User: The target is a bAvd-like domain-containing protein.

Target sequence: MFQASYDLLRDIHLARRTFAKTEKYSLGEALERSVLDILLHITDAGRMKHEWKVAAIDQALRELERAKILMRLAWDLQQINDRRMSLWQEAAQKIGRMLGGWRKVA

Starting binder: SSEDFRDMAENFKRIFSRFAKHLEPKQRKRVEALVKKIEKAKNEEDIMDLFEEFEEIWEEAERTDPGFREWLESDS

A model of the two together, with the target as the first chain:
């Protein structure tokens, strides 16, 4: 989930370079920030005592849901193609399953 | 910091040990070996490398272990 989130962030960062100007600094920035925040909350959960761990995982899950919405919007606005949309959704689903599993054993 | 490192190491040992119980024997032994390696880790980078290895085991188990997949989905 850490590596998967890092890889997703890297790919989003690279794809954002090709967004139209009007989307790059609004939608693109929001999407990249949401995925960065997933990674930061995962890092926090790894260092926290158990009373705060679930809250950090839940924050990461909320940011993941936000990112999924923004990915769909980027696709609807033709800023990413079908292949990239499919790869990003697959990555997001994998991150979500790992976060869910981590939450169960937290 | 060394306090953060030790907290991180303890958290991941606990997590790996708990996940191991839901894996088939081959993958369980791989995760148990990672738990032992955490005990020998010198810094956060060592822990993150072991976590990356754990994620590879997880991905293989999702593909090959129906019981693990069912456990992951039991709350959804």
């Amino acid at each position: 989930m850490f590596q998967a989130s890092y890889d997703l962030l890297r790919d989003i960062h690279l794809a954002r370079r090709t967004f139209a100007k009007t989307e790059k600094y609004s939608l693109g920035e929001a999407l990249e920030r949401s995925v960065l925040d997933i990674l930061l909350h995962i890092t926090d959960a790894g260092r926290m005592k158990h009373e705060w761990k679930v809250a950090a995982i839940d924050q990461a899950l909320r940011e993941l849901e936000r990112a999924k919405i923004l990915m769909r919007l980027a696709w609807d606005l033709q800023q990413i193609n079908d292949r990239r949309m499919s790869l990003w959704q697959e990555a997001a689903q994998k991150i979500g399953r790992m976060l869910g599993g981590w939450r169960k054993v937290a | 910091s060394s306090e953060d490192f030790r907290d991180m190491a303890e958290n991941f040992k606990r997590i790996f040990s708990r996940f191991a119980k839901h894996l088939e024997p081959k993958q369980r032994k791989r995760v148990e070996a990672l738990v032992k390696k955490i005990e020998k880790a010198k810094n956060e980078e060592d822990i993150m490398d072991l976590f990356e290895e754990f994620e590879e085991i997880w991905e293989e188990a999702e593909r090959t272990d129906p019981g693990f997949r069912e456990w992951l989905e039991s709350d959804s």

All structures and binding effects here come from computation, not experiment.

Binder N11 hydrogen-bonds to the backbone of target G46 and M48, and binder S74 to target K104. Characterise the effect of N11→F with S74→A.

Expert: Strongly unfavourable: predicted binding suffers greatly, and no reliable bound arrangement emerges. Neither new side chain can form those hydrogen bonds, and phenylalanine may crowd the target backbone, though either mutation could be responsible. The starting binder remains the template, the design each step builds on.

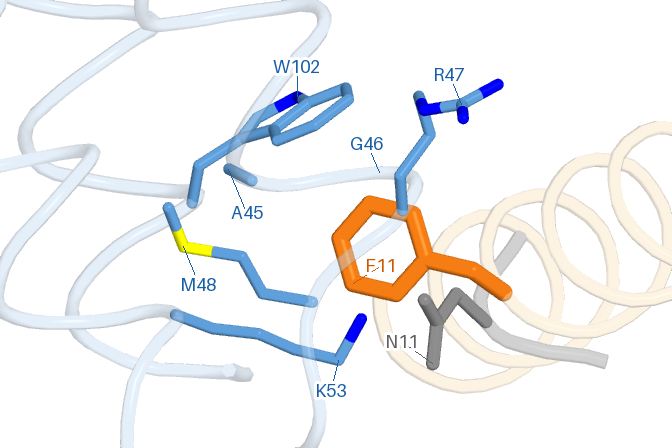
N11→F near target G46, M48 and K53, with the old side chain gray, the new one orange and target residues blue. Throughout, dashed lines are the polar contacts of just the one model drawn; the description keeps to bonds found in a majority of the models.

User: Binder E62, on helix 3, forms a salt bridge with target R97. How does E62→R alter recognition of the target?

Expert: Predicted recognition worsens sharply, and the binder cannot be placed with confidence. The charge reversal probably turns attraction to R97 into repulsion. The template keeps E62.

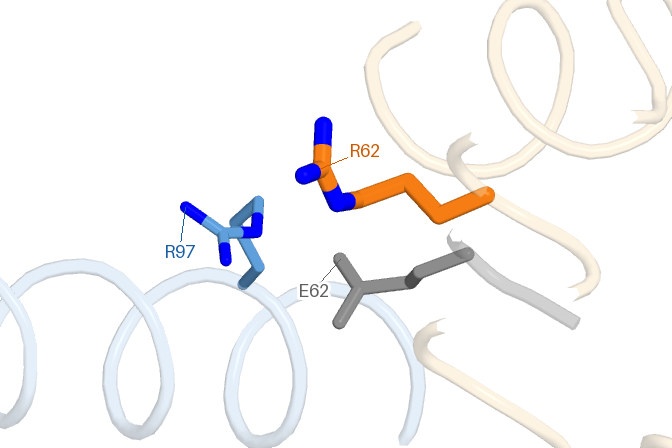
E62→R beside target R97.

User: Binder D7 grazes target G46, R47 and K49, binder R14 lies near target K53, and binder S76 has no lasting contact. In which direction do D7→N, R14→E and S76→N push binding?

Expert: Upward, in the prediction. N7 rests against target R47 and hydrogen-bonds to its backbone, E14 forms a salt bridge with target K53, and N76 brushes target K104. Replacing repulsion with attraction at K53 plausibly helps, but its share cannot be separated. All three mutations enter the template.

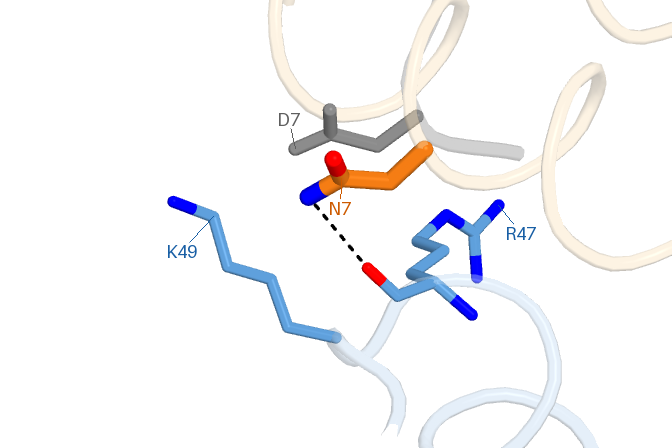
D7→N beside target R47 and K49.

User: Binder F51, on helix 3, lies against target M1 and F2. What is the effect of F51→L?

Expert: Favourable: modelled binding improves. L51 has no persistent target contact, but binder E55 gains contact with target Q3 and a hydrogen bond to the backbone of target A4. The smaller side chain may let the target's N-terminus settle against E55. L51 is carried forward.

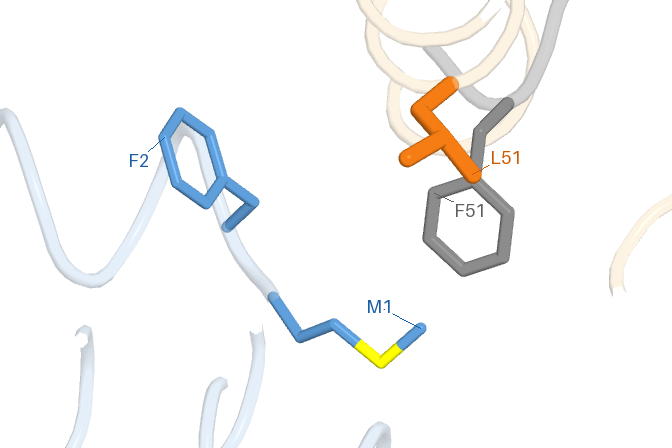
F51→L with target M1 and F2.

User: Binder M8 touches target R47, binder E44 pairs with its charge, and binder E55 hydrogen-bonds to the target backbone from M1 to A4. How do M8→L, E44→R and E55→Q alter recognition?

Expert: Computed recognition becomes far worse, leaving no trustworthy complex to inspect. Arginine may repel R47, and glutamine may suit the exposed backbone NH groups less well than a carboxylate. This step cannot distinguish the causes, and the template stands.

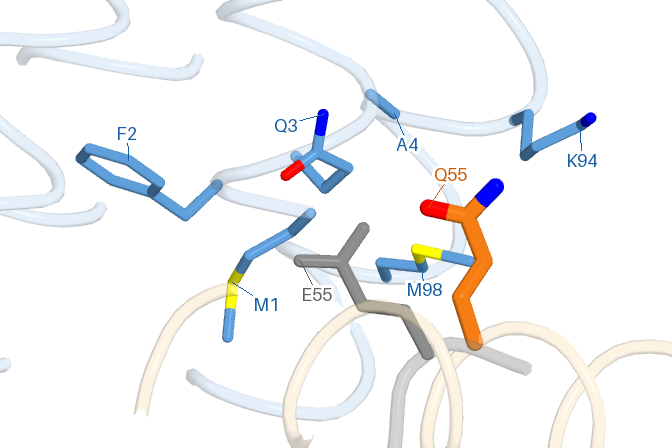
E55→Q near target M1, F2, Q3 and A4.

User: Binder W58, on helix 3, leans on target M98. Which way does W58→F push binding?

Expert: Nowhere much; predicted binding stays put. F58 touches target R97 and M98, and binder E59 also reaches M98. A smaller aromatic ring seems sufficient, but the template retains W58.

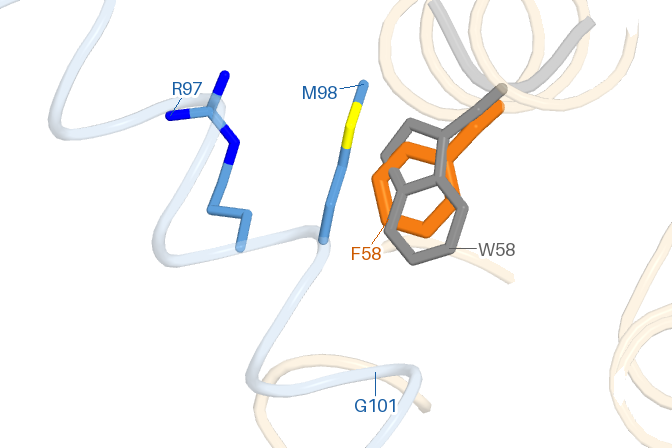
W58→F near target R97, M98 and G101.

User: Binder L72, on helix 4, only skims target R97, G101 and K104. Characterise the effect of L72→W.

Expert: Very unfavourable: computed binding drops steeply, with no dependable placement of the binder. Light contact need not mean spare room, and the bulky indole may collide with the target helix or disturb the binder's own packing. L72 stays.

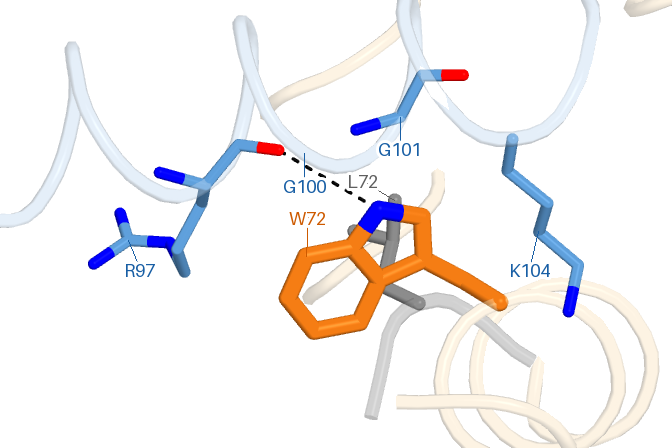
L72→W near target R97, G101 and K104.

User: Binder E39, on helix 2, makes no steady contact, while binder E62 lies along target R97 in a salt bridge. How do E39→D and E62→D change recognition?

Expert: Recognition is predicted to worsen. D39 remains unengaged, and D62 keeps the salt bridge but loses the packing. Binder R69 also comes near the like charge of target R97. Aspartate may be too short here, although E39→D could contribute. Neither is kept.

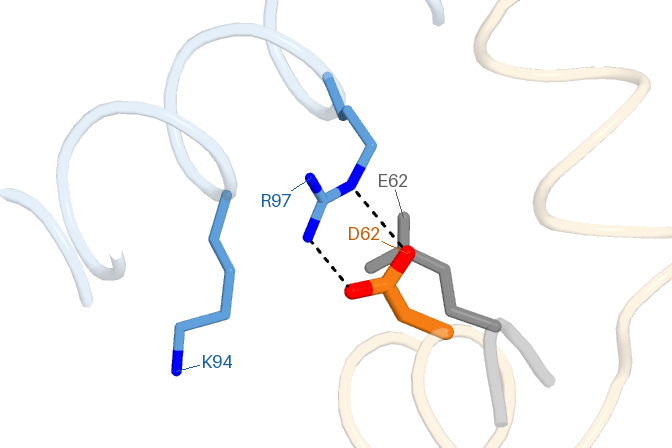
E62→D near target K94 and R97.

User: Binder F19, on helix 1, covers target G101, W102 and V105. Where does F19→M move binding?

Expert: Expected binding stays about level. M19 touches only V105, so a flexible hydrophobic side chain apparently serves despite the narrower contact. The template keeps F19.

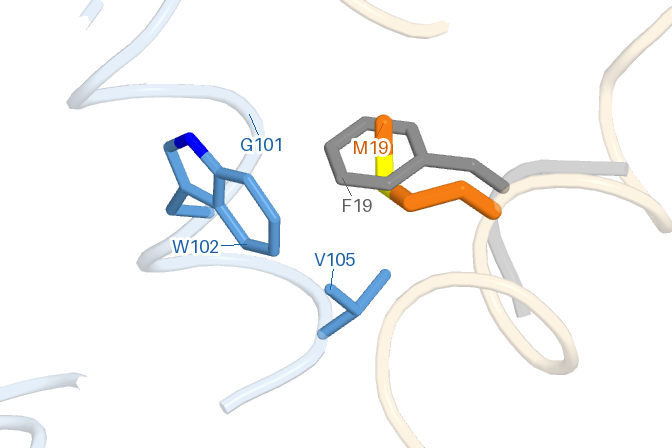
F19→M near target G101, W102 and V105.

User: Binder E59 and E62 lie against target K94 and R97 respectively, forming salt bridges. What is the effect of E59→D with E62→Q?

Expert: Unfavourable: predicted binding suffers. D59 holds its salt bridge without the packing, and Q62 scarcely meets R97. Both length and charge probably matter along this basic patch, though neither mutation is isolated. Both glutamates stay.

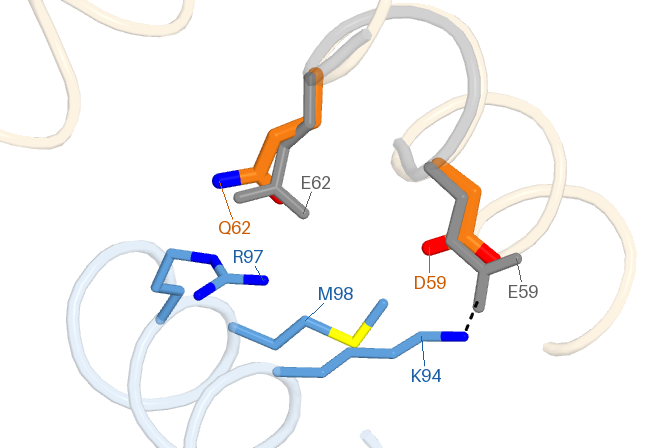
E59→D and E62→Q near target K94, R97 and M98.

User: Binder R18 touches target V105 and hydrogen-bonds to its backbone, while binder E52 touches target Q3. How do R18→K and E52→V alter recognition?

Expert: Modelled recognition improves. K18 and V52 make the same contacts as their predecessors, so the contacts do not explain the gain or assign it to either mutation. Both join the template.

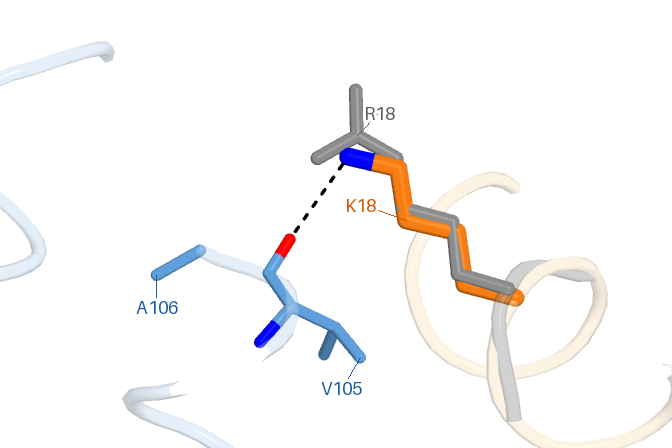
R18→K beside target V105 and A106.

User: Binder F19 still sits against target G101, W102 and V105. In which direction does F19→Y push binding?

Expert: Downward, by prediction. Y19 keeps G101 and V105 but trades packing against W102 for a hydrogen bond to its backbone, and binder E55 loses contact with target M98. In this template, the bond may not repay the cost of accommodating a hydroxyl. F19 remains.

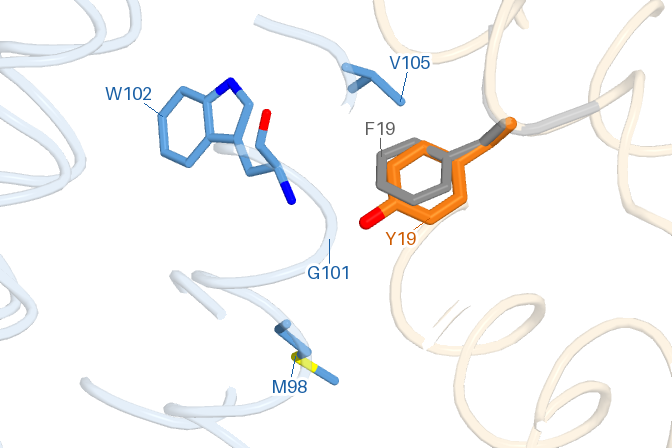
F19→Y near target M98, G101, W102 and V105.

User: Binder E44, on helix 3, forms a salt bridge with target R47. Characterise the effect of E44→W.

Expert: Strongly unfavourable: predicted binding is far poorer. W44 finds no stable target contact, binder D4 loses its packing and salt bridge with R47, and binder N7 loses its bond to the R47 backbone. E44 probably positions that arginine for several partners, and it stays.

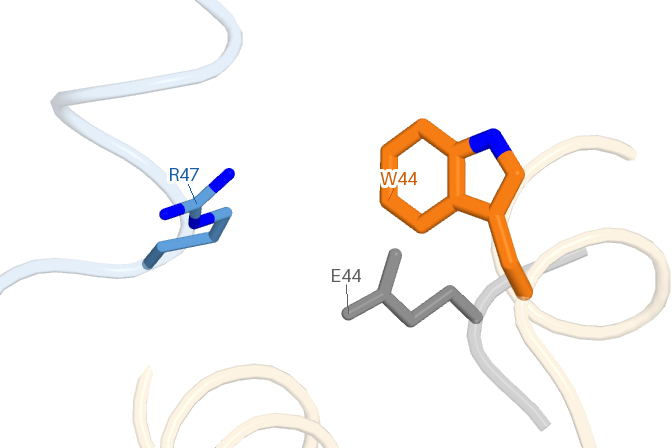
E44→W with target R47.

User: Binder I15, on helix 1, contacts target W102 and V105. What does I15→M do to recognition?

Expert: Computed recognition improves. M15 now spans target M1 and W102. Binder M8 and N11 gain hydrogen bonds to the backbone of target G46 and A45 respectively, and binder E14 pairs again with target K53, though binder D4 loses its salt bridge. The longer, unbranched side chain may let helix 1 seat better. M15 enters the template.

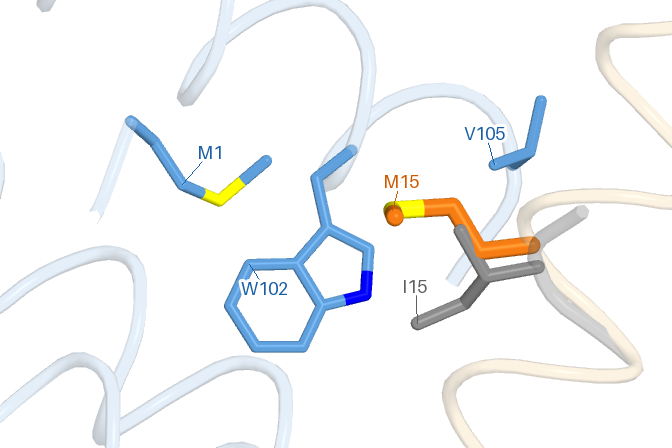
I15→M near target M1, W102 and V105.

User: Binder S74, in a loop, hydrogen-bonds to target K104 through both backbone and side chain. Which way does S74→N push binding?

Expert: Predicted binding hardly moves. N74 keeps only the backbone bond, while binder D4 regains its salt bridge with target R47. The hydroxyl looks dispensable, which hints that N11→F drove the loss in the first step. The template keeps S74.

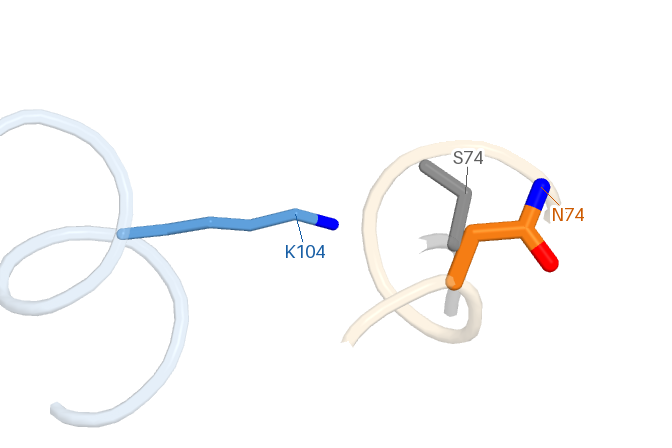
S74→N beside target K104.

User: With M15 in place, binder F19 touches target G101 and V105. What is the effect of F19→Y now?

Expert: Neutral: modelled binding is essentially unaltered. Y19 retains both contacts and again bonds to the backbone of target W102. Here F19 has no packing against W102 to lose, which may explain why tyrosine is now tolerated. The template is unchanged.

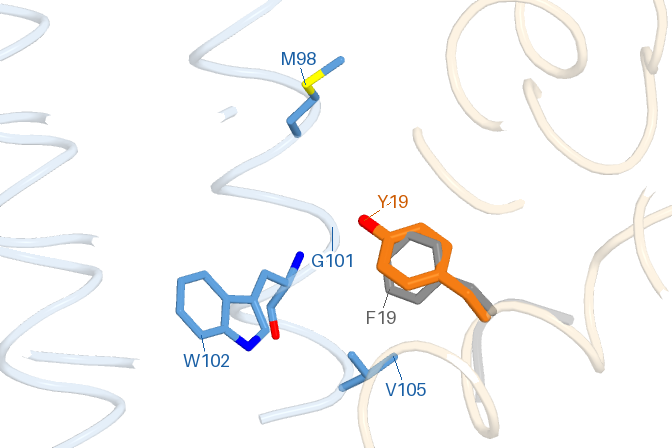
F19→Y with target G101, W102 and V105.

User: Binder F12, on helix 1, rests on target G46 and W102. How does F12→Y alter recognition?

Expert: Predicted recognition is about the same. Y12 keeps both partners, although some contacts elsewhere lapse, including the backbone bond between binder M8 and target G46. The shared ring probably does the work. F12 stays.

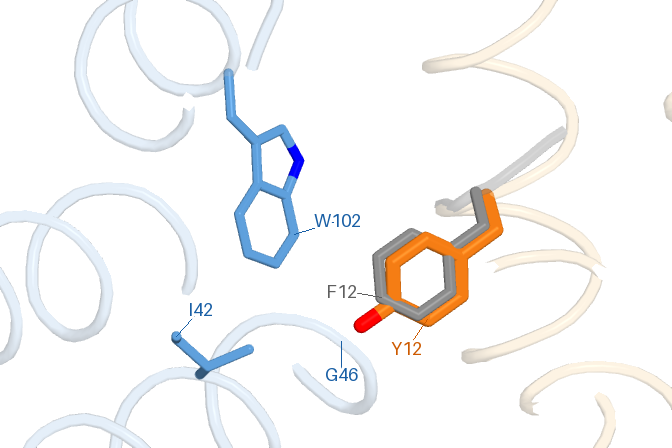
F12→Y near target I42, G46 and W102.

User: Binder D4 touches target R47, and binder A61 has no regular target contact. In which direction do D4→A and A61→S push binding?

Expert: Neither way; computed binding holds roughly steady. The new alanine still touches R47, and S61 remains unengaged. Binder E3 replaces binder E10 in a salt bridge with target K49, suggesting that this edge of the interface is adaptable. Neither mutation is adopted.

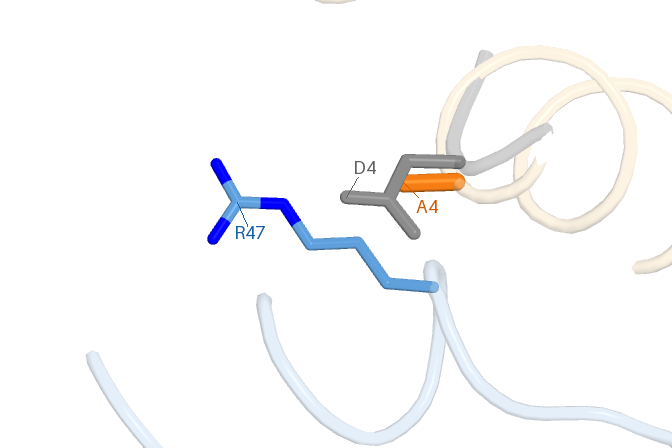
Binder D4→A beside target R47.

User: Which design is best overall, and what does this target want from a binder?

Expert: The best carries D7→N, R14→E, I15→M, R18→K, F51→L, E52→V and S76→N. It is predicted to bind far better than the starting binder, with a confidently modelled interface.

Final sequence: SSEDFRNMAENFKEMFSKFAKHLEPKQRKRVEALVKKIEKAKNEEDIMDLLVEFEEIWEEAERTDPGFREWLESDN

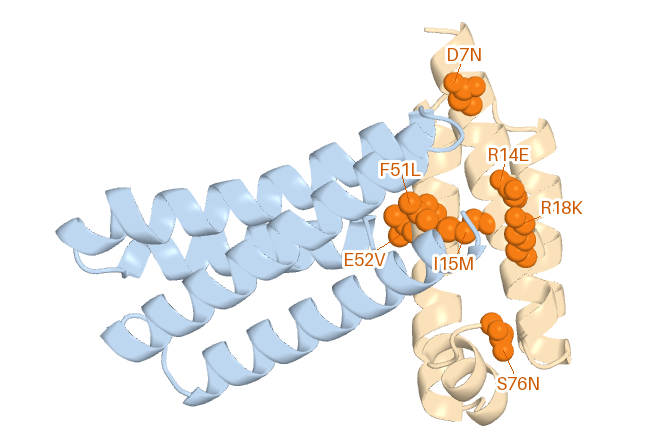
The final complex, with the target pale blue, the binder pale orange and side chains that differ from the start as orange spheres.

The predictions favour binder glutamates facing the target's basic residues: E44 at R47, E14 at K53, E59 at K94 and E62 at R97. They also favour polar side chains that bond to target backbone, with binder N7 and N11 along target A45 to M48 and binder E55 at the target's N-terminus. Several of these preferences rest on combined mutations.

For packing, they favour methionine at binder position 15 against target M1 and W102, and leucine over phenylalanine at 51. Either aromatic tried serves at binder position 12, against target G46 and W102, and at 58, against target M98. Binder position 19 accepts phenylalanine or methionine beside target V105, while tyrosine depends on its surroundings.

The predictions argue against tryptophan at binder positions 44 and 72 and a positive charge at 62. Less certainly, they also disfavour a bulky hydrophobic residue at 11 and shortening or neutralising the interface glutamates of helix 3.